# Shaping an antibody interface against a cupin domain

The target is an (S)-ureidoglycine aminohydrolase cupin domain-containing protein from Pseudomonadota.

Target sequence: MTIQKFADVTTAELPSLDLPGIDALMKDFATQGTSGAPITFGMFRMSSGEPLAYDYEFDEYKLVLEGEIDVKDESGTTTTFTTGDVIQFAKGDKVVFSSASTGLAFYVAQR

Starting antibody Fv, with each chain numbered sequentially: VH: EVQLQQSGTVLARPGTSVKMSCKASGYTSINLIIHWVKQRPGQGLEWIGSILLGYRYSNYKQKFKGKAKLTAVTSASTAYMEVNSLTNEDSAVYYCTRQYLGGNPTYWGQGTLVTVSA VL: DIQMTQTTSSLSASLGDRVTIGCRASQDILIQLNWYQQKPDGAVRLLIYYAQVLESGVPSRFSGSGSGTHFSLTISNLEQEDIGTYFCHQDETHRWTFGSGTKLEIK

The two are predicted to dock like this:
Amino acid sequence: MTIQKFADVTTAELPSLDLPGIDALMKDFATQGTSGAPITFGMFRMSSGEPLAYDYEFDEYKLVLEGEIDVKDESGTTTTFTTGDVIQFAKGDKVVFSSASTGLAFYVAQR
Amino acid sequence: EVQLQQSGTVLARPGTSVKMSCKASGYTSINLIIHWVKQRPGQGLEWIGSILLGYRYSNYKQKFKGKAKLTAVTSASTAYMEVNSLTNEDSAVYYCTRQYLGGNPTYWGQGTLVTVSA
Amino acid sequence: DIQMTQTTSSLSASLGDRVTIGCRASQDILIQLNWYQQKPDGAVRLLIYYAQVLESGVPSRFSGSGSGTHFSLTISNLEQEDIGTYFCHQDETHRWTFGSGTKLEIK
């Protein structure tokens, strides 16, 4: 039994990261794999407020589904990702997330 | 391999305070969360609270608010817990364990034994 | 807070046996269930995260299953080194809770 449906993930209620001043929501929905290099998918919402600095300890792709997410890299360059854009993150990357409004992304991470 | 090194055994008198440390070796991350867990002799594991080192934001189980104080030195990847107004009920092994923000928990420290005696 | 219930407080088994330890959550935690082993000397290590993923360096005779509210840890081919207490743990919320533990002894 390998095919499984995860319904309505794009409209699911996402818990807050509970960081004062930072409006970021996130939920992991499922993991595939039992050892080694599992993959986990979830949803992330970044909204206006204080930016979220994040140090990656794993590889990840985010697909922006609505709105906009700004990502500032270590060089200081900020790139805006909007609907349909994919963001690649590698283990060791140090980034800062923000949004002028709000952005929702689906992600798959090796973790 | 990240290791968590905790400070050594404490013998303390009732009514005093103890401050213990937890260092994550070789690693600096703003997303490092250190959780603290209490285990009394012969008992299970009880979550005390956590601190996110990069932002120094802390969360506490209600019964430990005002009893435990979590602090951190982010550049040293070190978290501290101070437990005040010590009583015999505070005699326990205190573990720290790490989790990265938005990730799974990983390694545990070796524990700090605190013994409170009159 | 989410309550974690382990159905068995202690368990005695023979070398080579297969044992299963259960854990129940008071509400749906999806896959946010971890299993820890505490050795008699007090050392604690992660065995399983996300209900089923084996942590690096953990023997393959350990496995986890379940989702939602019902979870289990299985140890096949029990070895002397498996003596200890096994705790389930939820991290669905930042307010962690643990099961009361299942003490495993080898007879």

All structures and binding outcomes here are computational predictions, and none has been measured.

## The VH loops and the edges of VL

Q: VH N31 hydrogen-bonds to the backbone of target A53 and D55 and rests against Y54, while VH L52 touches target L19. What happens with VH N31->F and VH L52->P?

A: The pair is expected to hurt badly, so the starting design remains the parent. The variant has no reliable modelled position on the target. Phenylalanine cannot make asparagine's side-chain hydrogen bonds, and proline may distort CDR-H2, so either could be responsible.

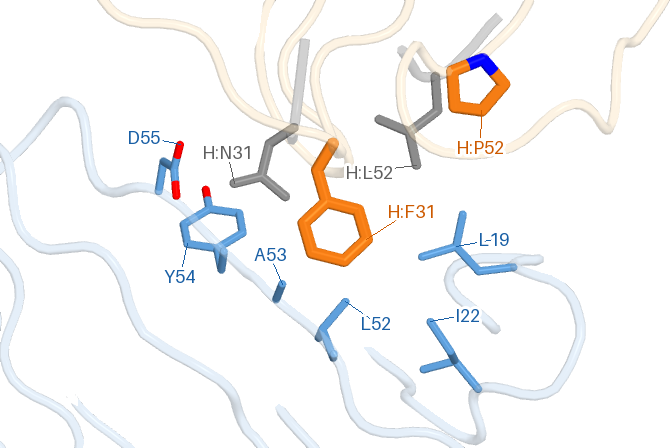
VH N31->F and VH L52->P near target L19 and A53 to D55, with old side chains in gray, new ones in orange and target residues in blue. These views use one predicted model apiece and draw its polar contacts as dashes; the discussion ignores those that don't recur across predictions.

Q: VH S29 only grazes target D55, and the framework residue VL Y49 brushes target P38 and R111. How do VH S29->D and VL Y49->L fare?

A: They are expected to make little difference, and the parent stays. Neither new residue holds a steady contact. VH N59 gains a hydrogen bond to target D18, which may offset the contacts CDR-H1 loses at target D55 and E57.

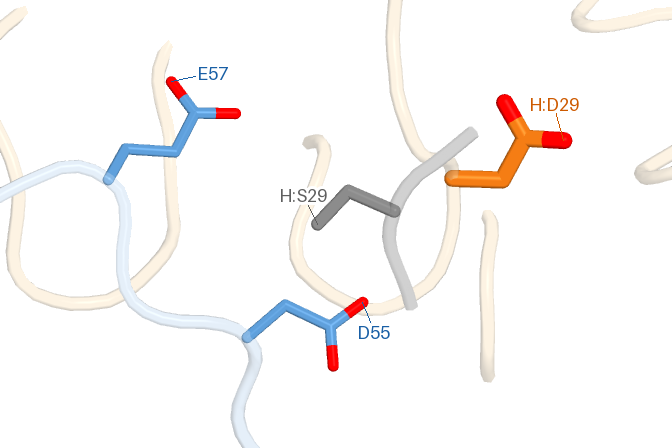
VH S29->D beside target D55 and E57.

Q: VL I31 in CDR-L1 lies against target A30 and T31. What if VL I31->L accompanies VH N31->V, replacing the asparagine that bonds to the target backbone?

A: This variant is expected to hurt severely and is dropped. Its placement is too uncertain to read contacts from. Valine is close to asparagine in size but lacks the amide, which suggests that those hydrogen bonds matter, though the VL change may contribute.

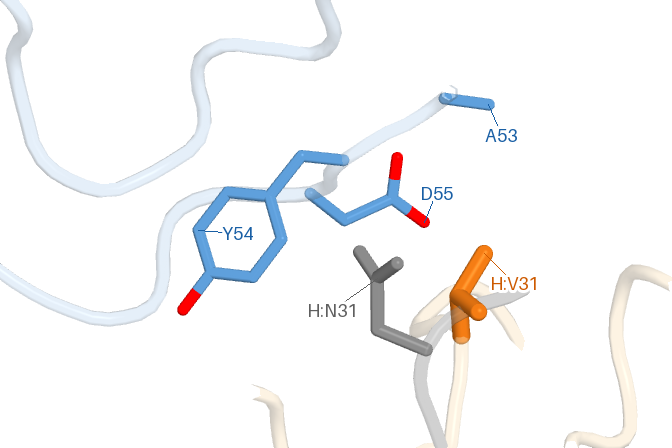
VH N31->V with target A53, Y54 and D55.

## CDR-H3 and CDR-L1

Q: VH G102 in CDR-H3 makes only glancing contact with target M26, D28 and R111. What comes of VH G102->F together with VL I31->Q, at the position touching target A30 and T31?

A: These changes are expected to help, and the variant becomes the parent. VH F102 settles against target L17, M26 and Y54, and its backbone hydrogen-bonds to target R111, while VH L101 gives up its contact with target L17. VL Q31 bonds to the backbone of target T31. The ring probably fills a hydrophobic patch that glycine leaves open, but either change could supply the gain.

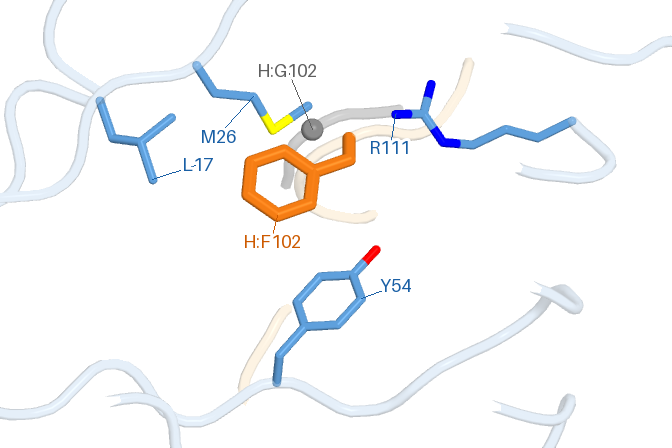
VH G102->F among target L17, M26, Y54 and R111.

Q: The neighboring VH G103 has no lasting contact with the target. What does VH G103->L do alone?

A: It is expected to help and joins the parent. The leucine lies against target F58 and R111. VH Y100 also gains contact with target Y54 and a hydrogen bond to the backbone of D55, while VH I30 loses its backbone bond to that aspartate. The benefit likely comes from covering the aromatic ring and arginine's long side chain, perhaps also from settling the loop.

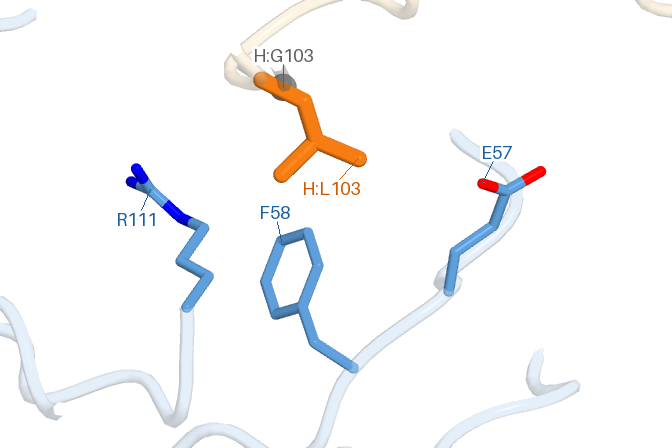
VH G103->L near target E57, F58 and R111.

Q: VH L101 rests on target Y54 and bonds to it through its own backbone, while VL Q31 bonds to the backbone of target T31. What follows from VH L101->N and VL Q31->E?

A: Together they are expected to hurt greatly, and neither is kept. No dependable arrangement of the complex emerges. Asparagine may be too polar to replace leucine against the ring, and glutamate cannot donate a hydrogen bond as glutamine's side chain can.

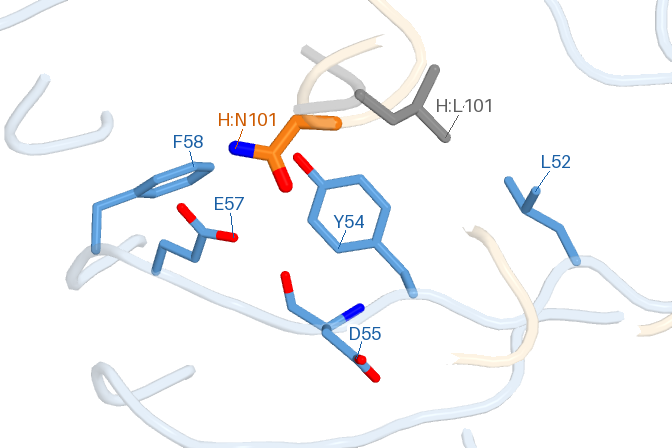
VH L101->N with target L52, Y54 and F58.

## Around CDR-H2 and CDR-L2

Q: VH N59 skims target D18, and VL Q32 scarcely reaches target D28. What is the effect of VH N59->Y with VL Q32->N?

A: Predicted binding stays about level, so the parent is retained. VH Y59 leans on target D18 and bonds to its backbone, VH S29 gains a bond to target D55, and VL N32 makes no stable contact. The added contacts bring no evident net benefit.

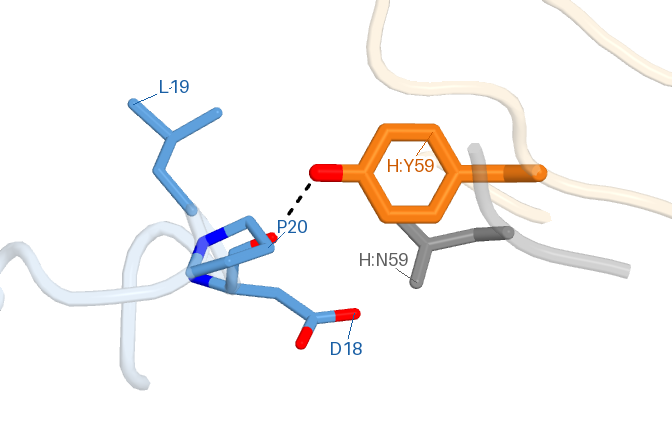
VH N59->Y beside target D18, L19 and P20.

Q: VH I30 touches target A53, and VL L54 shares a backbone-to-backbone hydrogen bond with target T34. How about VH I30->Y and VL L54->R?

A: The result is expected to be neutral, and neither change carries forward. VH Y30 still touches target A53, while VL R54 keeps the bond and adds contact with target S35. A bond between backbones needs no particular side chain, which may explain the tolerance at VL 54.

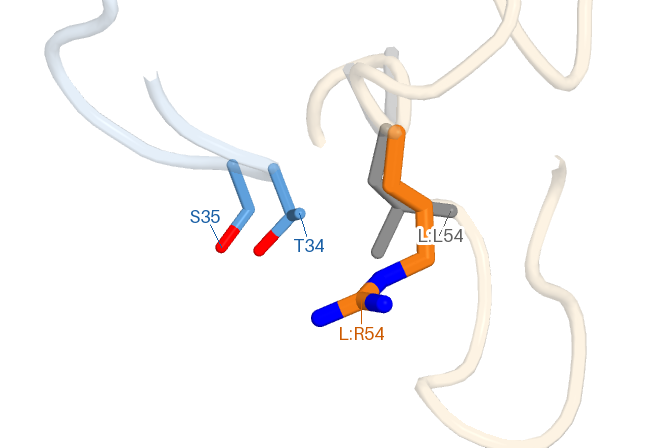
VL L54->R next to target T34 and S35.

## The loops facing target E57 and D18

Q: VH Y100 lies against target Y54 and E57 and bonds to the backbone of D55, while VH I30 touches target A53. Where do VH Y100->D and VH I30->L lead?

A: They are expected to hurt, leaving the parent in place. VH D100 touches and hydrogen-bonds to target Y54 but puts a negative charge near target E57. VH Y27 loses its bond to target E57, VH L101 loses its bond to target Y54, and VH L30 hardly reaches the target. Charge repulsion and the missing ring are plausible causes, though the changes are not separated.

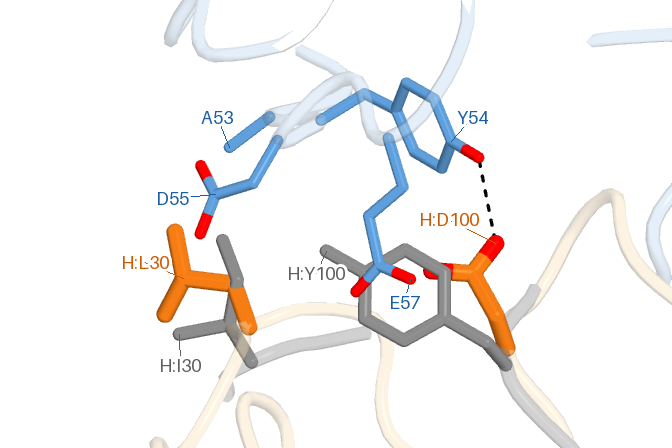
VH Y100->D and VH I30->L with target A53, Y54, D55 and E57.

Q: VH L103 covers target F58 and R111, and VL H94 in CDR-L3 hydrogen-bonds to target D18 and the backbone of S16. What do VH L103->F and VL H94->D bring?

A: This combination is expected to hurt and is set aside. VH F103 keeps the same partners, but VL D94 loses histidine's bonds and sits close to the similarly charged target D18. VH L52 also slips off target L19. The facing acids are the likelier problem, although the bulkier ring could play a part.

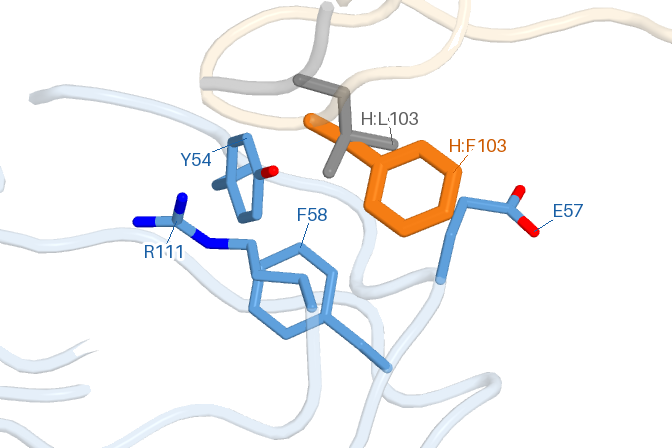
VH L103->F near target Y54, E57, F58 and R111.

## The target loops at L19 and T34

Q: VH L52 touches target L19, and VL Q52 bonds to the backbone of target T31 and G33. What results from VH L52->Y and VL Q52->I?

A: The pair is expected to help, and both enter the parent. VH Y52 keeps the contact with target L19 and adds a hydrogen bond to the backbone of L17, while VH Y55 now reaches target L19 too. VL I52 trades glutamine's bonds for packing against target T34. Tyrosine seems to suit a loop offering both a greasy side chain and accessible backbone, but the credit may be shared.

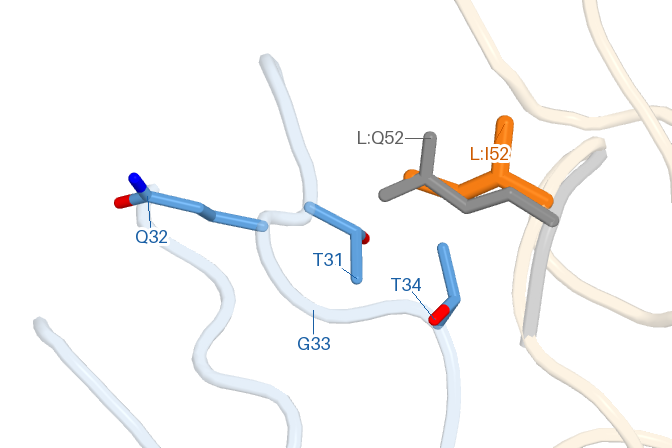
VL Q52->I alongside target T31 to T34.

Q: VH I30 contacts target A53, and VH Y57 rests on target P20. Do VH I30->V and VH Y57->H matter?

A: Little change is expected, and the parent stands. VH V30 only brushes target A53, while VH H57 stays against target P20. A smaller ring apparently serves well enough on the proline.

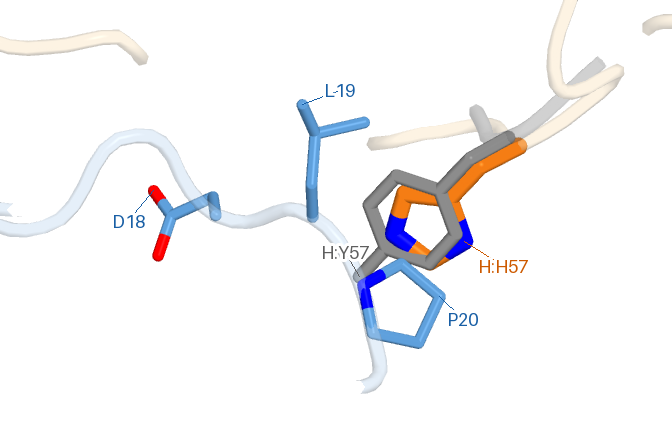
VH Y57->H near target D18, L19 and P20.

Q: VH R56 in CDR-H2 has no consistent target contact. What does VH R56->G do?

A: It is expected to neither help nor hurt, and is not adopted. Glycine makes no steady contact either, suggesting that this side chain contributes little to the interface.

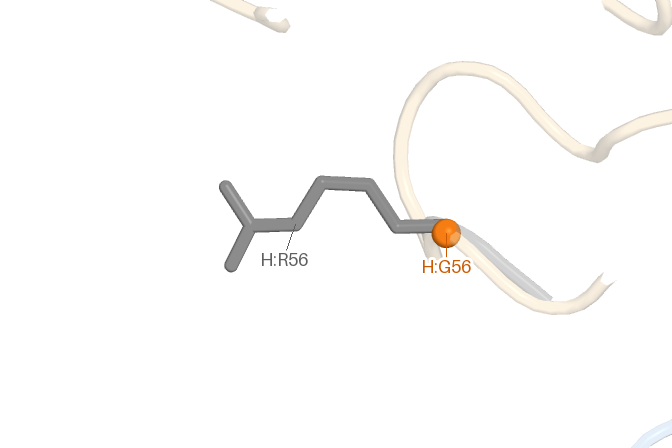
VH R56->G, with no target residue close enough to be drawn.

## The surface around target L17 and Y54

Q: VH N31 bonds to the backbone of target A53 and D55, and VH Y52 to that of target L17. How does a variant with VH N31->W and VH Y52->F compare?

A: It is expected to hurt, so the parent is unchanged. VH W31 lies across target A53 to D55 and VH F52 still touches target L19, but their hydrogen bonds are gone. VH I30 leaves target A53, and VL E92 gains a salt bridge to target K27. The new contacts probably cannot make up for the lost bonds to the backbone.

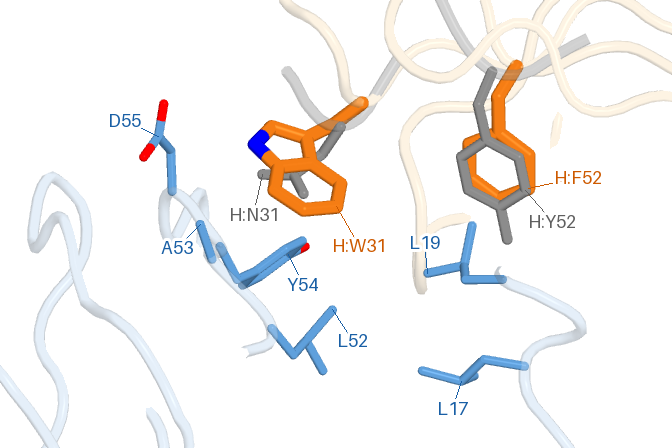
VH N31->W and VH Y52->F with target L17, L19 and A53 to D55.

Q: VH F102 nestles against target L17, M26 and Y54, and VL V53 touches target T34 and P38. What about VH F102->Y with VL V53->I?

A: These changes are expected to hurt a great deal and are discarded. VH Y102 keeps the same partners, while VL I53 touches target T31 and P38. VH Y100 loses contact with target Y54, and VL I52 with target T34. These shifts do not fully explain so large a drop. Burying a hydroxyl in a hydrophobic patch may be costly, or isoleucine may crowd CDR-L2.

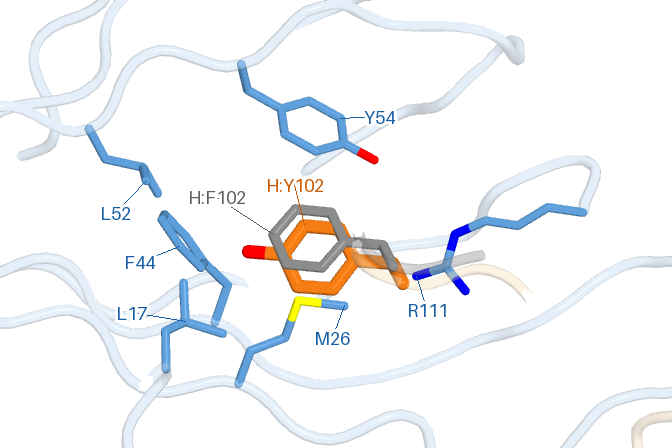
VH F102->Y among target L17, M26, F44, L52, Y54 and R111.

## The whole interface

The best design combines VH L52->Y, G102->F and G103->L with VL I31->Q and Q52->I. It is predicted to bind far better than the start, with a confidently modelled interface.

Final sequence: VH: EVQLQQSGTVLARPGTSVKMSCKASGYTSINLIIHWVKQRPGQGLEWIGSIYLGYRYSNYKQKFKGKAKLTAVTSASTAYMEVNSLTNEDSAVYYCTRQYLFLNPTYWGQGTLVTVSA VL: DIQMTQTTSSLSASLGDRVTIGCRASQDILQQLNWYQQKPDGAVRLLIYYAIVLESGVPSRFSGSGSGTHFSLTISNLEQEDIGTYFCHQDETHRWTFGSGTKLEIK

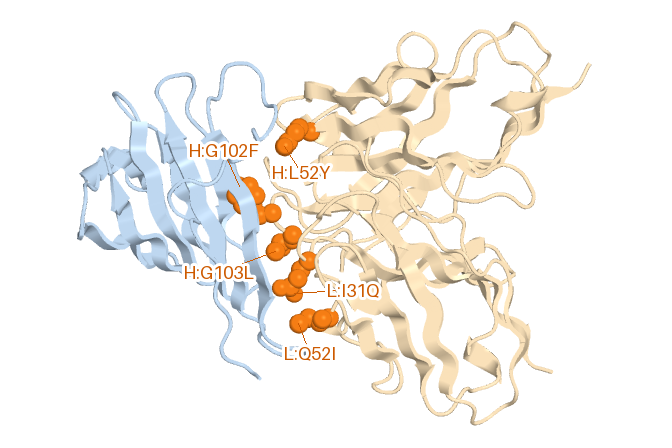
The final complex, with the target in pale blue, the binder in pale orange and side chains that differ from the start as orange spheres.

The predictions favor a hydrophobic CDR-H3: VH Y100 and L101 against target Y54, phenylalanine at VH 102 against target L17, M26 and Y54, and leucine at VH 103 over target F58 and R111. Only VH L103 shows its benefit in isolation, so the other preferences are inferred from paired changes.

Around that core, they favor side chains that hydrogen-bond to the target's backbone, namely VH N31, VH Y52 and VL Q31. They also favor VL H94 beside target D18, and the aliphatic VL I52 and V53 against target T34. VH 29, 30, 56, 57 and 59 and VL 32, 49 and 54 appear more forgiving.

The predictions argue against placing acids near target D18 or E57, exchanging the amide of VH N31 for a hydrophobic group, and adding polar groups at VH 101 or 102.